The target, ribosome-associated translation inhibitor RaiA from a Bdellovibrionales bacterium: MFHYQIDFPDSQVSPAVKERIEDELNELGNQYTYITSCHIAVRIPHKHKGRPFFHIHVKLEVPGKTFVIDREPETREEHRDVYLALRDTFDILERKLRKHNQKLKNHMHHKEAI

The starting design, a 65-residue minibinder: MSDPALEAVFSKYSKHKRVLRRIVERARREGKSLDEVITEDERAQLEVYSPEAFEEAKRAFEAAQ

Structure prediction before any mutation:
């Protein structure tokens, strides 16, 4: 399992939210064994123009590349919307990893052909 | 005594096993239904990730009563 850090800079840690993030990271680590580290920060909504927004920052390290996701999804119902925001963030991250894997696979096939 | 129907649900929804087990253990400890003991946070999580998981857990828990 790769090293990870999960931070909630502006809030008391929700055990359920932290547990969900840990489960998502473990699934990624099982599928993408080359991940070296990940840092996730989830900032609880603060009003911006009268409407609350989460801030989710992800920095995931693999050999030769760093993936960064920085999102500010608006929320109307905090309990459900934090999980929607996390689901969507991890979907984006996995899409980036899947694309990276395809590049590695294509590079390996091209190298082998030469 | 371990309940085969509940263990089948936990195995089927292994990505959500920790939250489902927590809910079931709370219901057993308090002598209540899963609906009575689930928190808003736990419900929100399961509804986002796997809406079917909680319904199947409820059916299995009722069968174990």
């Amino acid at each position: 399992m790769f090293h990870y850090q999960i931070d909630f800079p502006d809030s008391q840690v929700s055990p359920a939210v932290k547990e969900r993030i840990e489960d998502e990271l473990n699934e990624l680590g099982n599928q993408y064994t080359y991940i070296t580290s990940c840092h996730i920060a989830v900032r609880i909504p603060h009003k911006h123009k009268g409407r609350p927004f989460f801030h989710i920052h992800v920095k995931l390290e693999v050999p030769g590349k760093t993936f960064v996701i920085d999102r500010e999804p608006e929320t109307r119902e905090e309990h459900r919307d934090v999980y929607l925001a996390l689901r969507d963030t991890f979907d984006i991250l996995e899409r980036k990893l899947r694309k990276h894997n395809q590049k590695l696979k294509n590079h390996m096939h091209h190298k082998e052909a030469i | 005594m371990s309940d085969p129907a509940l263990e089948a649900v936990f195995s089927k929804y292994s990505k959500h096993k920790r939250v489902l087990r927590r809910i079931v253990e709370r219901a057993r400890r308090e002598g209540k239904s899963l609906d009575e003991v689930i928190t808003e946070d736990e419900r929100a999580q399961l509804e986002v990730y796997s809406p079917e998981a909680f319904e199947e857990a409820k059916r299995a828990f009722e069968a174990a009563q």

The site on RaiA is largely helical. One stretch presents acidic Glu19, Asp23, Glu24 and Glu27 around Arg20, and faces the basic side chains of the binder's second helix. Another presents His79, Arg80, Tyr83, Leu84 and Arg87 to the binder's third helix. Every structure and outcome here is computed, and none is measured in an experiment. Each step changes the binder and is compared with the running best.

## Step 1: Two aromatic rings

What happens when Lys15Tyr/Ala44Trp puts a ring on each contacting helix?

Prediction: The modelled interaction gets weaker, and the starting design stays. Binder Lys15 originally lies against target Glu27, while Ala44 nestles among target His79, Arg80 and Tyr83. Tryptophan may crowd that spot, but the variant cannot be placed reliably, and neither change can be singled out.

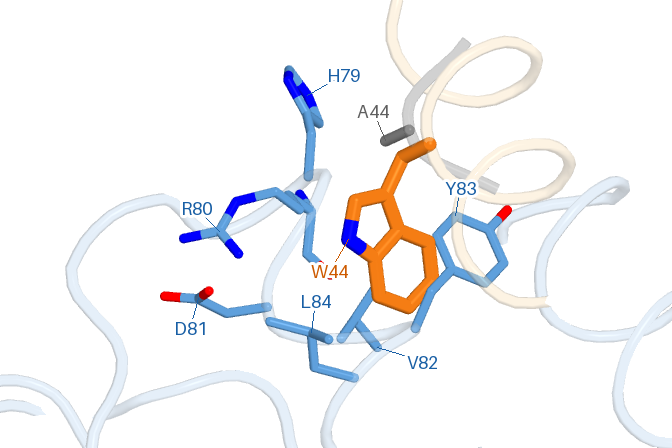
Ala44Trp is overlaid on the earlier pose near target His79, Arg80 and Tyr83, with the old side chain gray, the new one orange and target residues blue. Throughout, dashed lines are the polar contacts of just the one model drawn; the text counts only contacts that most of the models share.

## Step 2: Threonine at 16

How does His16Thr, in the second helix, fare?

Prediction: The modelled interaction gets much stronger, making this the running best. Histidine's hydrogen bond to target Arg20 gives way to a glancing contact. Binder Lys15 gains a salt bridge to target Glu27, while binder Arg18 loses one to Glu22. The smaller residue may let the helix settle more favorably.

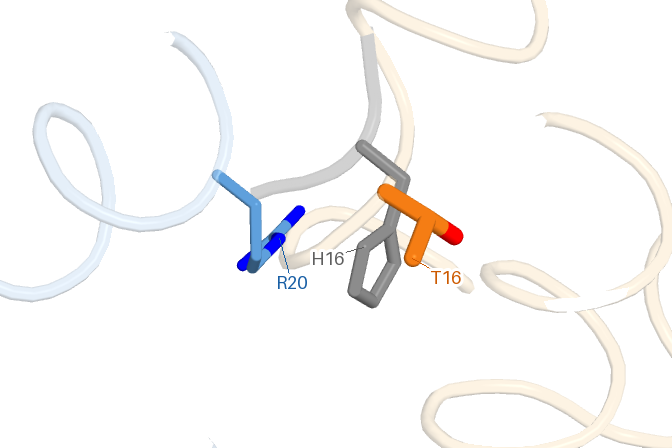
His16Thr is shown beside target Arg20.

## Step 3: Arginine at 14

What does Ser14Arg do near the start of that helix?

Prediction: It strengthens the modelled interaction and is carried forward. Serine has no lasting partner, whereas arginine forms a salt bridge with target Glu27. Its reach and positive charge plausibly outweigh the loss of binder Gln45's packing against target Arg20.

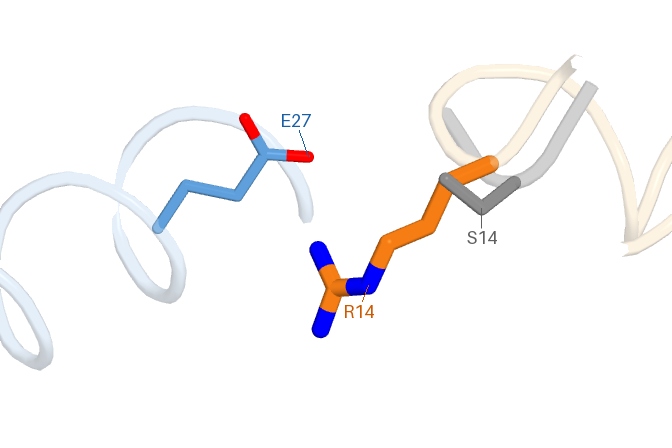
Ser14Arg appears with target Glu27.

## Step 4: Tryptophan and proline

Where does Lys15Trp/Glu40Pro take the design?

Prediction: The modelled interaction becomes much weaker, so the pair is dropped. In the running best, Lys15 pairs with target Glu24 and Glu27, and Glu40 hydrogen-bonds to target His79. Tryptophan lacks the charge and proline can disturb a helix, but without a dependable pose these remain possible explanations.

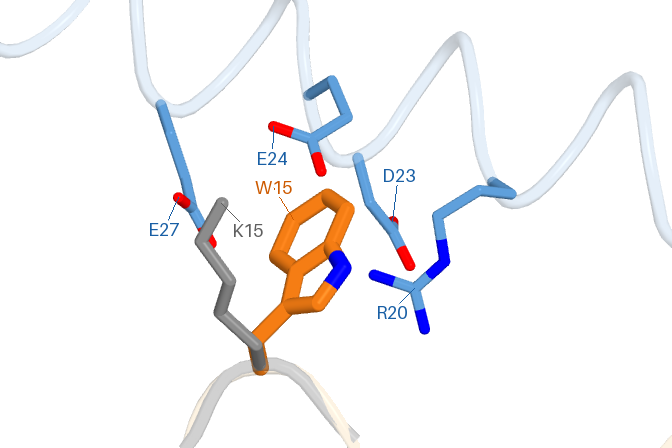
Lys15Trp is superimposed on the earlier pose beside target Arg20, Asp23, Glu24 and Glu27.

## Step 5: Arginine at 15

Does Lys15Arg, which preserves the charge, make a difference?

Prediction: The modelled interaction gets weaker, and lysine stays. Arginine retains the backbone hydrogen bond to target Arg20 and the salt bridge to Glu24, but loses Glu27. It also brings its positive charge close to target Arg20, probably a poor trade in this setting.

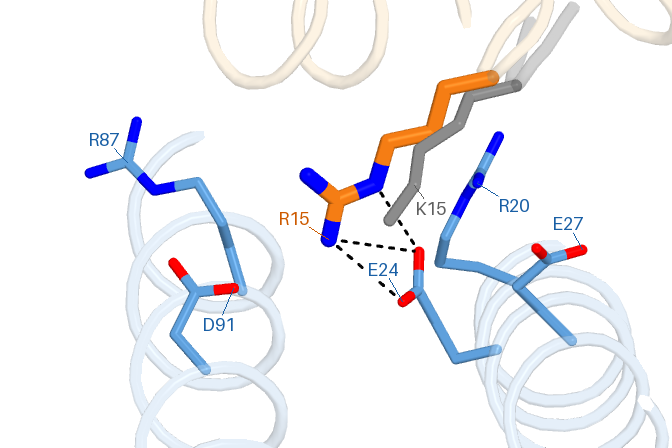
Lys15Arg is drawn among target Arg20, Glu24, Glu27, Arg87 and Asp91.

## Step 6: Two valines

What if one valine shrinks and another grows, as in Val19Ala/Val48Phe?

Prediction: A much weaker modelled interaction rules the pair out. Binder position 19 loses only a faint contact with target Arg20. Phe48 still rests on target Tyr83, Leu84 and Arg87, but without valine's backbone hydrogen bond to Arg87. Binder Asp41 also leaves target Tyr83, and binder Arg14 leaves Glu27, suggesting that the ring shifts the whole binder.

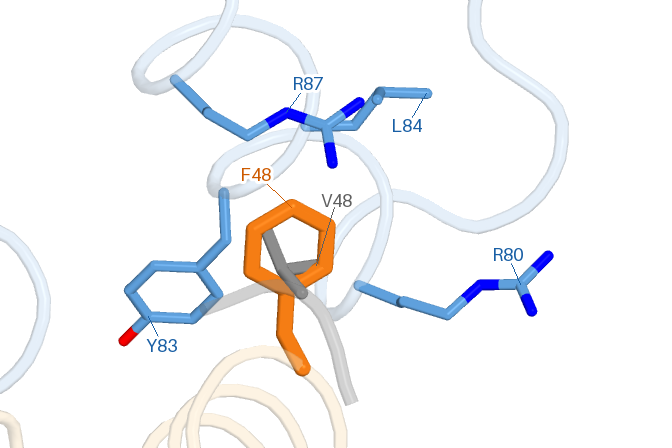
Val48Phe is shown with target Arg80, Tyr83, Leu84 and Arg87.

## Step 7: Glutamine at 44

How does the third helix respond to Ala44Gln?

Prediction: The modelled interaction weakens, so alanine remains. Alanine touches target His79, Arg80 and Tyr83, whereas glutamine misses Tyr83. A methyl group seems to suit this close approach better than a long polar chain.

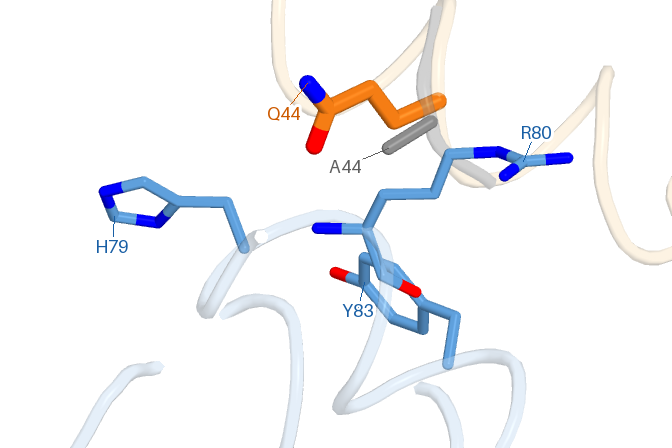
Ala44Gln appears beside target His79, Arg80 and Tyr83.

## Step 8: Positions 47 and 49

What follows from Glu47Pro/Tyr49Glu, farther along the same helix?

Prediction: The modelled interaction gets far weaker, and neither change is kept. Binder Glu47 only grazes target Arg80, but Tyr49 lies against target Arg20, Tyr83 and Arg87. The variant's placement is uncertain, though removing that broad ring and putting proline inside a helix could both hurt.

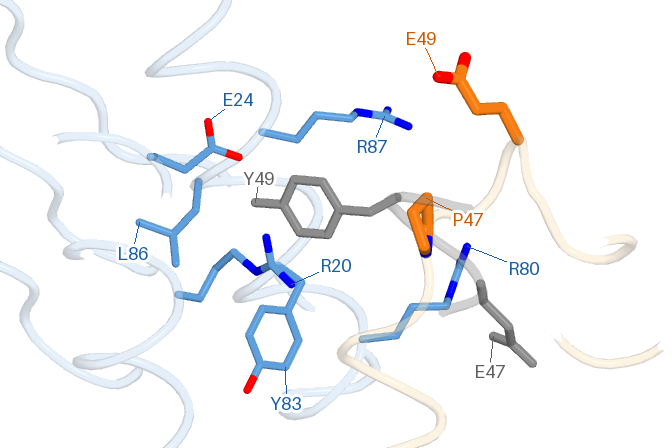
Glu47Pro/Tyr49Glu is laid onto the earlier pose near target Arg20, Arg80, Tyr83 and Arg87.

## Step 9: Alanine at 29

Does Arg29Ala, late in the second helix, matter?

Prediction: It makes the modelled interaction weaker and is discarded. Neither residue contacts the target consistently, so direct contacts do not explain this. Binder Glu40 does come near the similarly charged target Glu77, which may contribute.

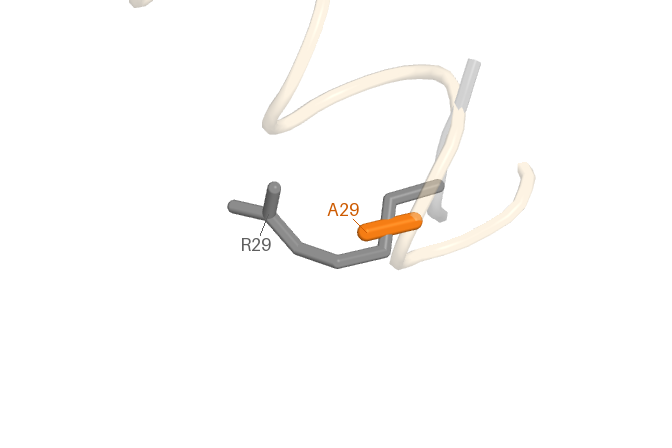
Arg29Ala is shown with no target residue near enough to draw.

## Step 10: Positions 18 and 48

What comes of Arg18Lys/Val48Phe?

Prediction: The modelled interaction is much weaker, and the running best stands. Lys18 keeps arginine's salt bridge to target Asp23 but loses the one to Glu19. Phe48 again lacks the backbone hydrogen bond to target Arg87, and binder Arg14 and Lys15 both lose their bridges to target Glu27. The resemblance to step 6 points toward phenylalanine, although it is never tested alone.

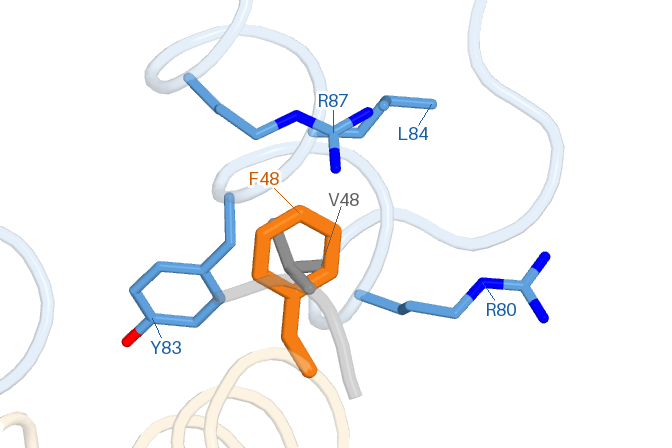
Val48Phe is drawn against target Arg80, Tyr83, Leu84 and Arg87.

## Step 11: Histidine at 18

And what about Arg18His on its own?

Prediction: The modelled interaction gets weaker, so arginine is retained. Arginine bridges to target Glu19 and Asp23, while histidine merely brushes Asp23. Shorter and mostly uncharged, histidine appears ill suited to this acidic patch.

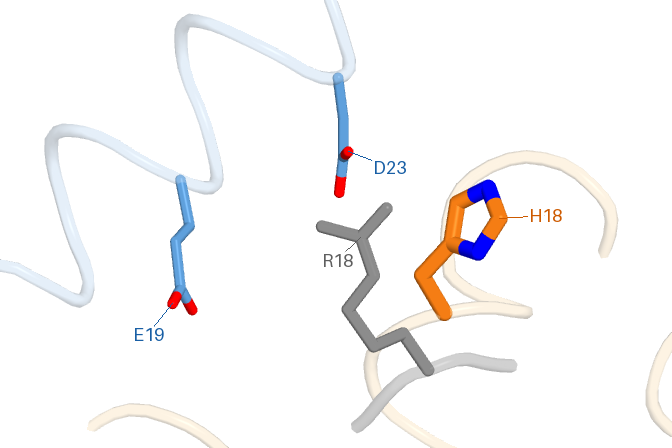
Arg18His appears with target Glu19 and Asp23.

## Step 12: Tryptophan at 40

What is the effect of Glu40Trp, early in the third helix?

Prediction: The modelled interaction weakens sharply, and the change is dropped. Both side chains lie against target His79, but only glutamate hydrogen-bonds to it. That difference may be too small to explain the outcome, and tryptophan's bulk is a plausible burden.

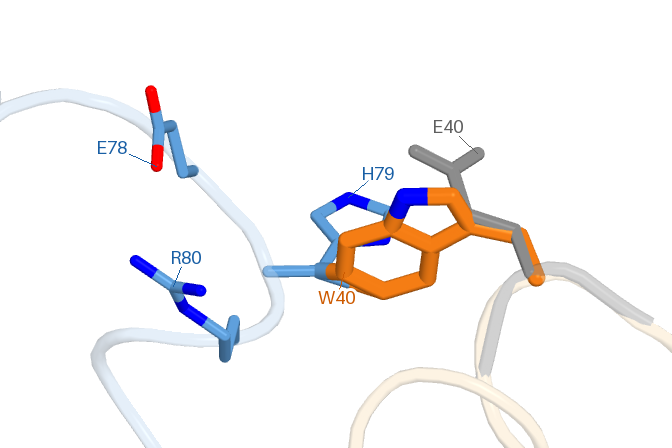
Glu40Trp is shown near target Glu78, His79 and Arg80.

## Step 13: Glutamate at 16

How does Thr16Glu, which adds a negative charge, turn out?

Prediction: The modelled interaction gets much weaker, leaving threonine in place. Glutamate turns a marginal contact with target Arg20 into a salt bridge, but binder Lys15 loses its backbone hydrogen bond to that same arginine. The new pairing may draw Arg20 out of a more useful arrangement.

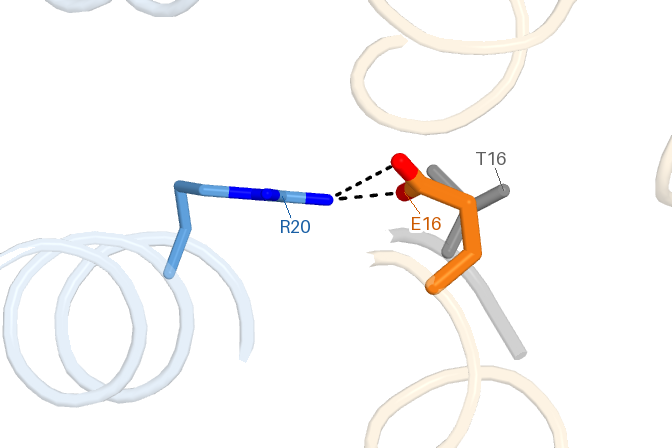
Thr16Glu is drawn beside target Arg20.

## Step 14: Positions 41 and 44

What happens with Asp41Thr/Ala44Leu, two changes a helical turn apart?

Prediction: The pair gives a far weaker modelled interaction and is set aside. Thr41 keeps the hydrogen bond to target Tyr83, but its packing moves to target Ala16. Leu44 touches target Tyr83 while losing His79 and Arg80, and binder Gln45 loses its hydrogen bond to Tyr83. Crowding at 44 would fit earlier steps, though either change could be responsible.

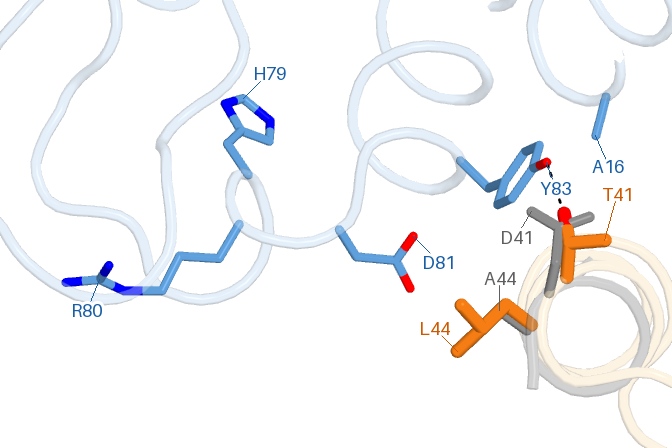
Asp41Thr/Ala44Leu appears with target Ala16, His79, Arg80 and Tyr83.

## Step 15: Two lysines

Which way does Arg22Lys/Glu40Lys move the design?

Prediction: The modelled interaction gets weaker, and both changes are left behind. Lys22 preserves the salt bridge to target Glu19, while Lys40 touches target His79 without glutamate's hydrogen bond. The charge reversal may be the cost, but the two effects cannot be separated.

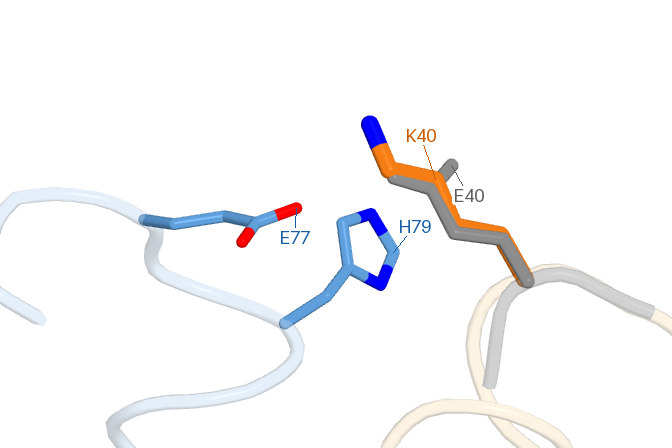
Glu40Lys is shown with target Glu77 and His79.

## Step 16: Alanine at 40

What if Glu40Ala trims that side chain to a methyl group?

Prediction: The modelled interaction is essentially unchanged, and the running best keeps glutamate. Alanine gives up the hydrogen bond and nearly all contact with target His79. That bond therefore seems dispensable, which makes bulk the likelier problem with tryptophan.

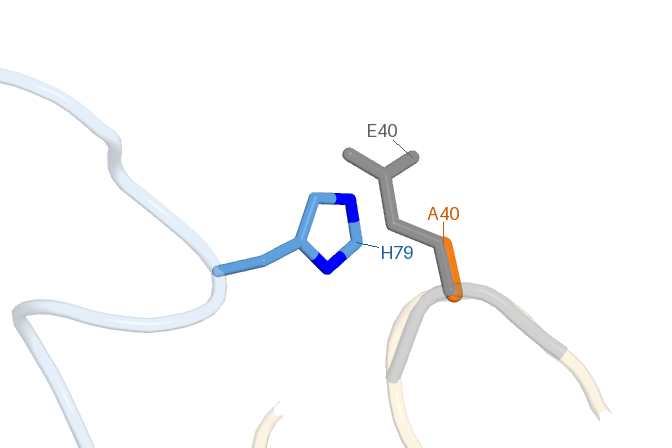
Glu40Ala is drawn beside target His79.

## Step 17: A shorter amide

How much does Gln45Asn, the removal of one methylene group, matter?

Prediction: The modelled interaction becomes much weaker, so glutamine stays. Asparagine still hydrogen-bonds to target Arg20 and rests on Tyr83, but no longer hydrogen-bonds to the tyrosine. Binder Val48 also loses its backbone hydrogen bond to target Arg87. The shorter reach may pull the helix out of position.

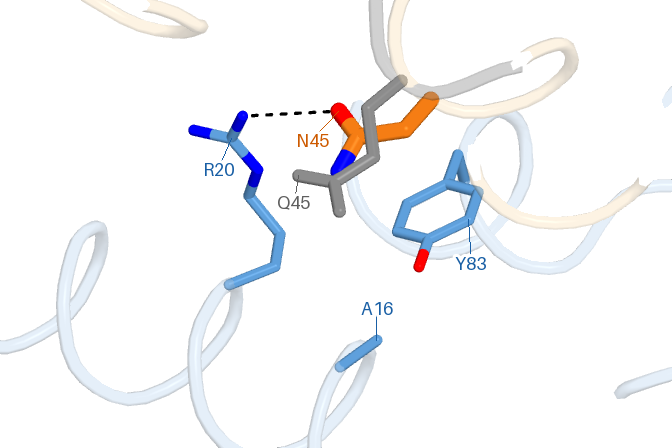
Gln45Asn appears among target Ala16, Arg20 and Tyr83.

## Step 18: Positions 13 and 15

What does Tyr13Asn/Lys15Arg do where a loop enters the second helix?

Prediction: The modelled interaction gets stronger, and both changes join the running best. Position 13 has no stable target contact before or after. Arg15 gives up lysine's bonds to target Arg20 and Glu27 and keeps Glu24, while adding a salt bridge to target Asp91 and packing against Arg87. Binder Arg14 gains a bridge to target Glu24.

These gains apparently outweigh both arginines' closeness to target Arg20 and binder Arg18's lost bridge to Asp23. Since Lys15Arg alone weakens the modelled interaction, Tyr13Asn makes the difference, perhaps by letting the loop reposition the helix.

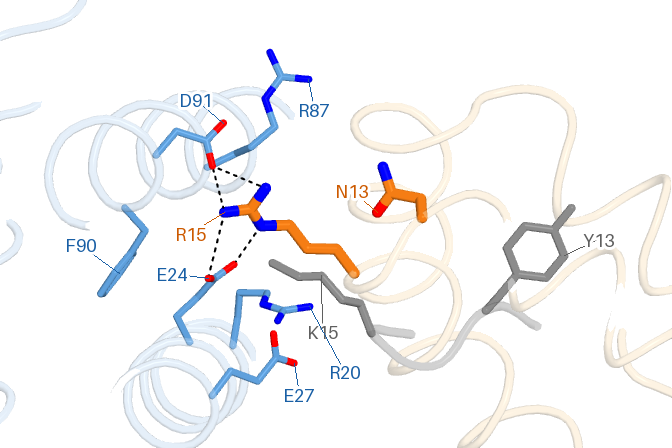
Tyr13Asn/Lys15Arg is shown with target Arg20, Glu24, Glu27, Arg87 and Asp91.

## Step 19: Positions 1 and 10

What results from Met1Asn/Phe10Tyr, at the binder's amino terminus and in its first helix?

Prediction: A stronger modelled interaction carries both changes forward. Neither position has a lasting target contact before or after, and binder Arg14 stops packing against target Glu27, so the contacts do not explain the gain. An effect on the binder's own fold is possible.

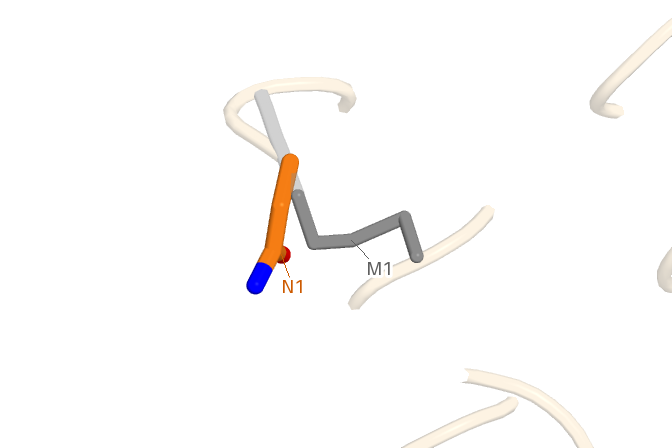
Met1Asn is shown with no target residue close enough to include.

## What RaiA wants from a binder

The best design overall carries Met1Asn/Phe10Tyr/Tyr13Asn/Ser14Arg/Lys15Arg/His16Thr: NSDPALEAVYSKNRRTKRVLRRIVERARREGKSLDEVITEDERAQLEVYSPEAFEEAKRAFEAAQ

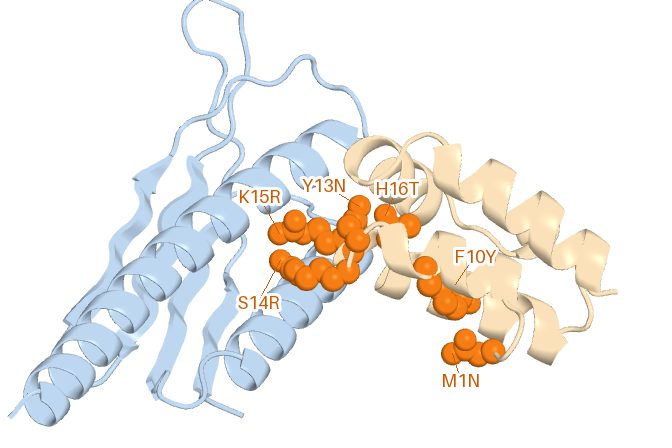
The final complex has the target in pale blue and the binder in pale orange, with side chains that differ from the start as orange spheres.

This design's modelled interaction is much stronger than the starting design's, and its interface is predicted with confidence.

On the binder's second helix, the predictions favor long, positive side chains. Arg14 pairs with target Glu24 and Glu27, Arg15 with target Glu24 and Asp91, Arg18 now with target Glu27, and Arg22 with target Glu19 and Asp23. Arginine at 15 is favored only alongside Asn13, and position 16 does better with small, neutral threonine than with histidine or glutamate, even though both bond to target Arg20.

On the third helix, they favor preserving the close fit around target Tyr83: aspartate at 41, tiny alanine at 44, glutamine's full reach at 45 and compact valine at 48, with the ring of Tyr49 against target Arg20 and Arg87. Binder position 40 accepts glutamate or alanine.

The predictions discourage bulk at binder positions 40, 44 and 48, shorter residues at 18 and 45, and proline in the third helix, although the evidence on 48 and on proline comes only from paired changes. They also favor attention to residues outside the interface, since changes there can move the modelled interaction in either direction.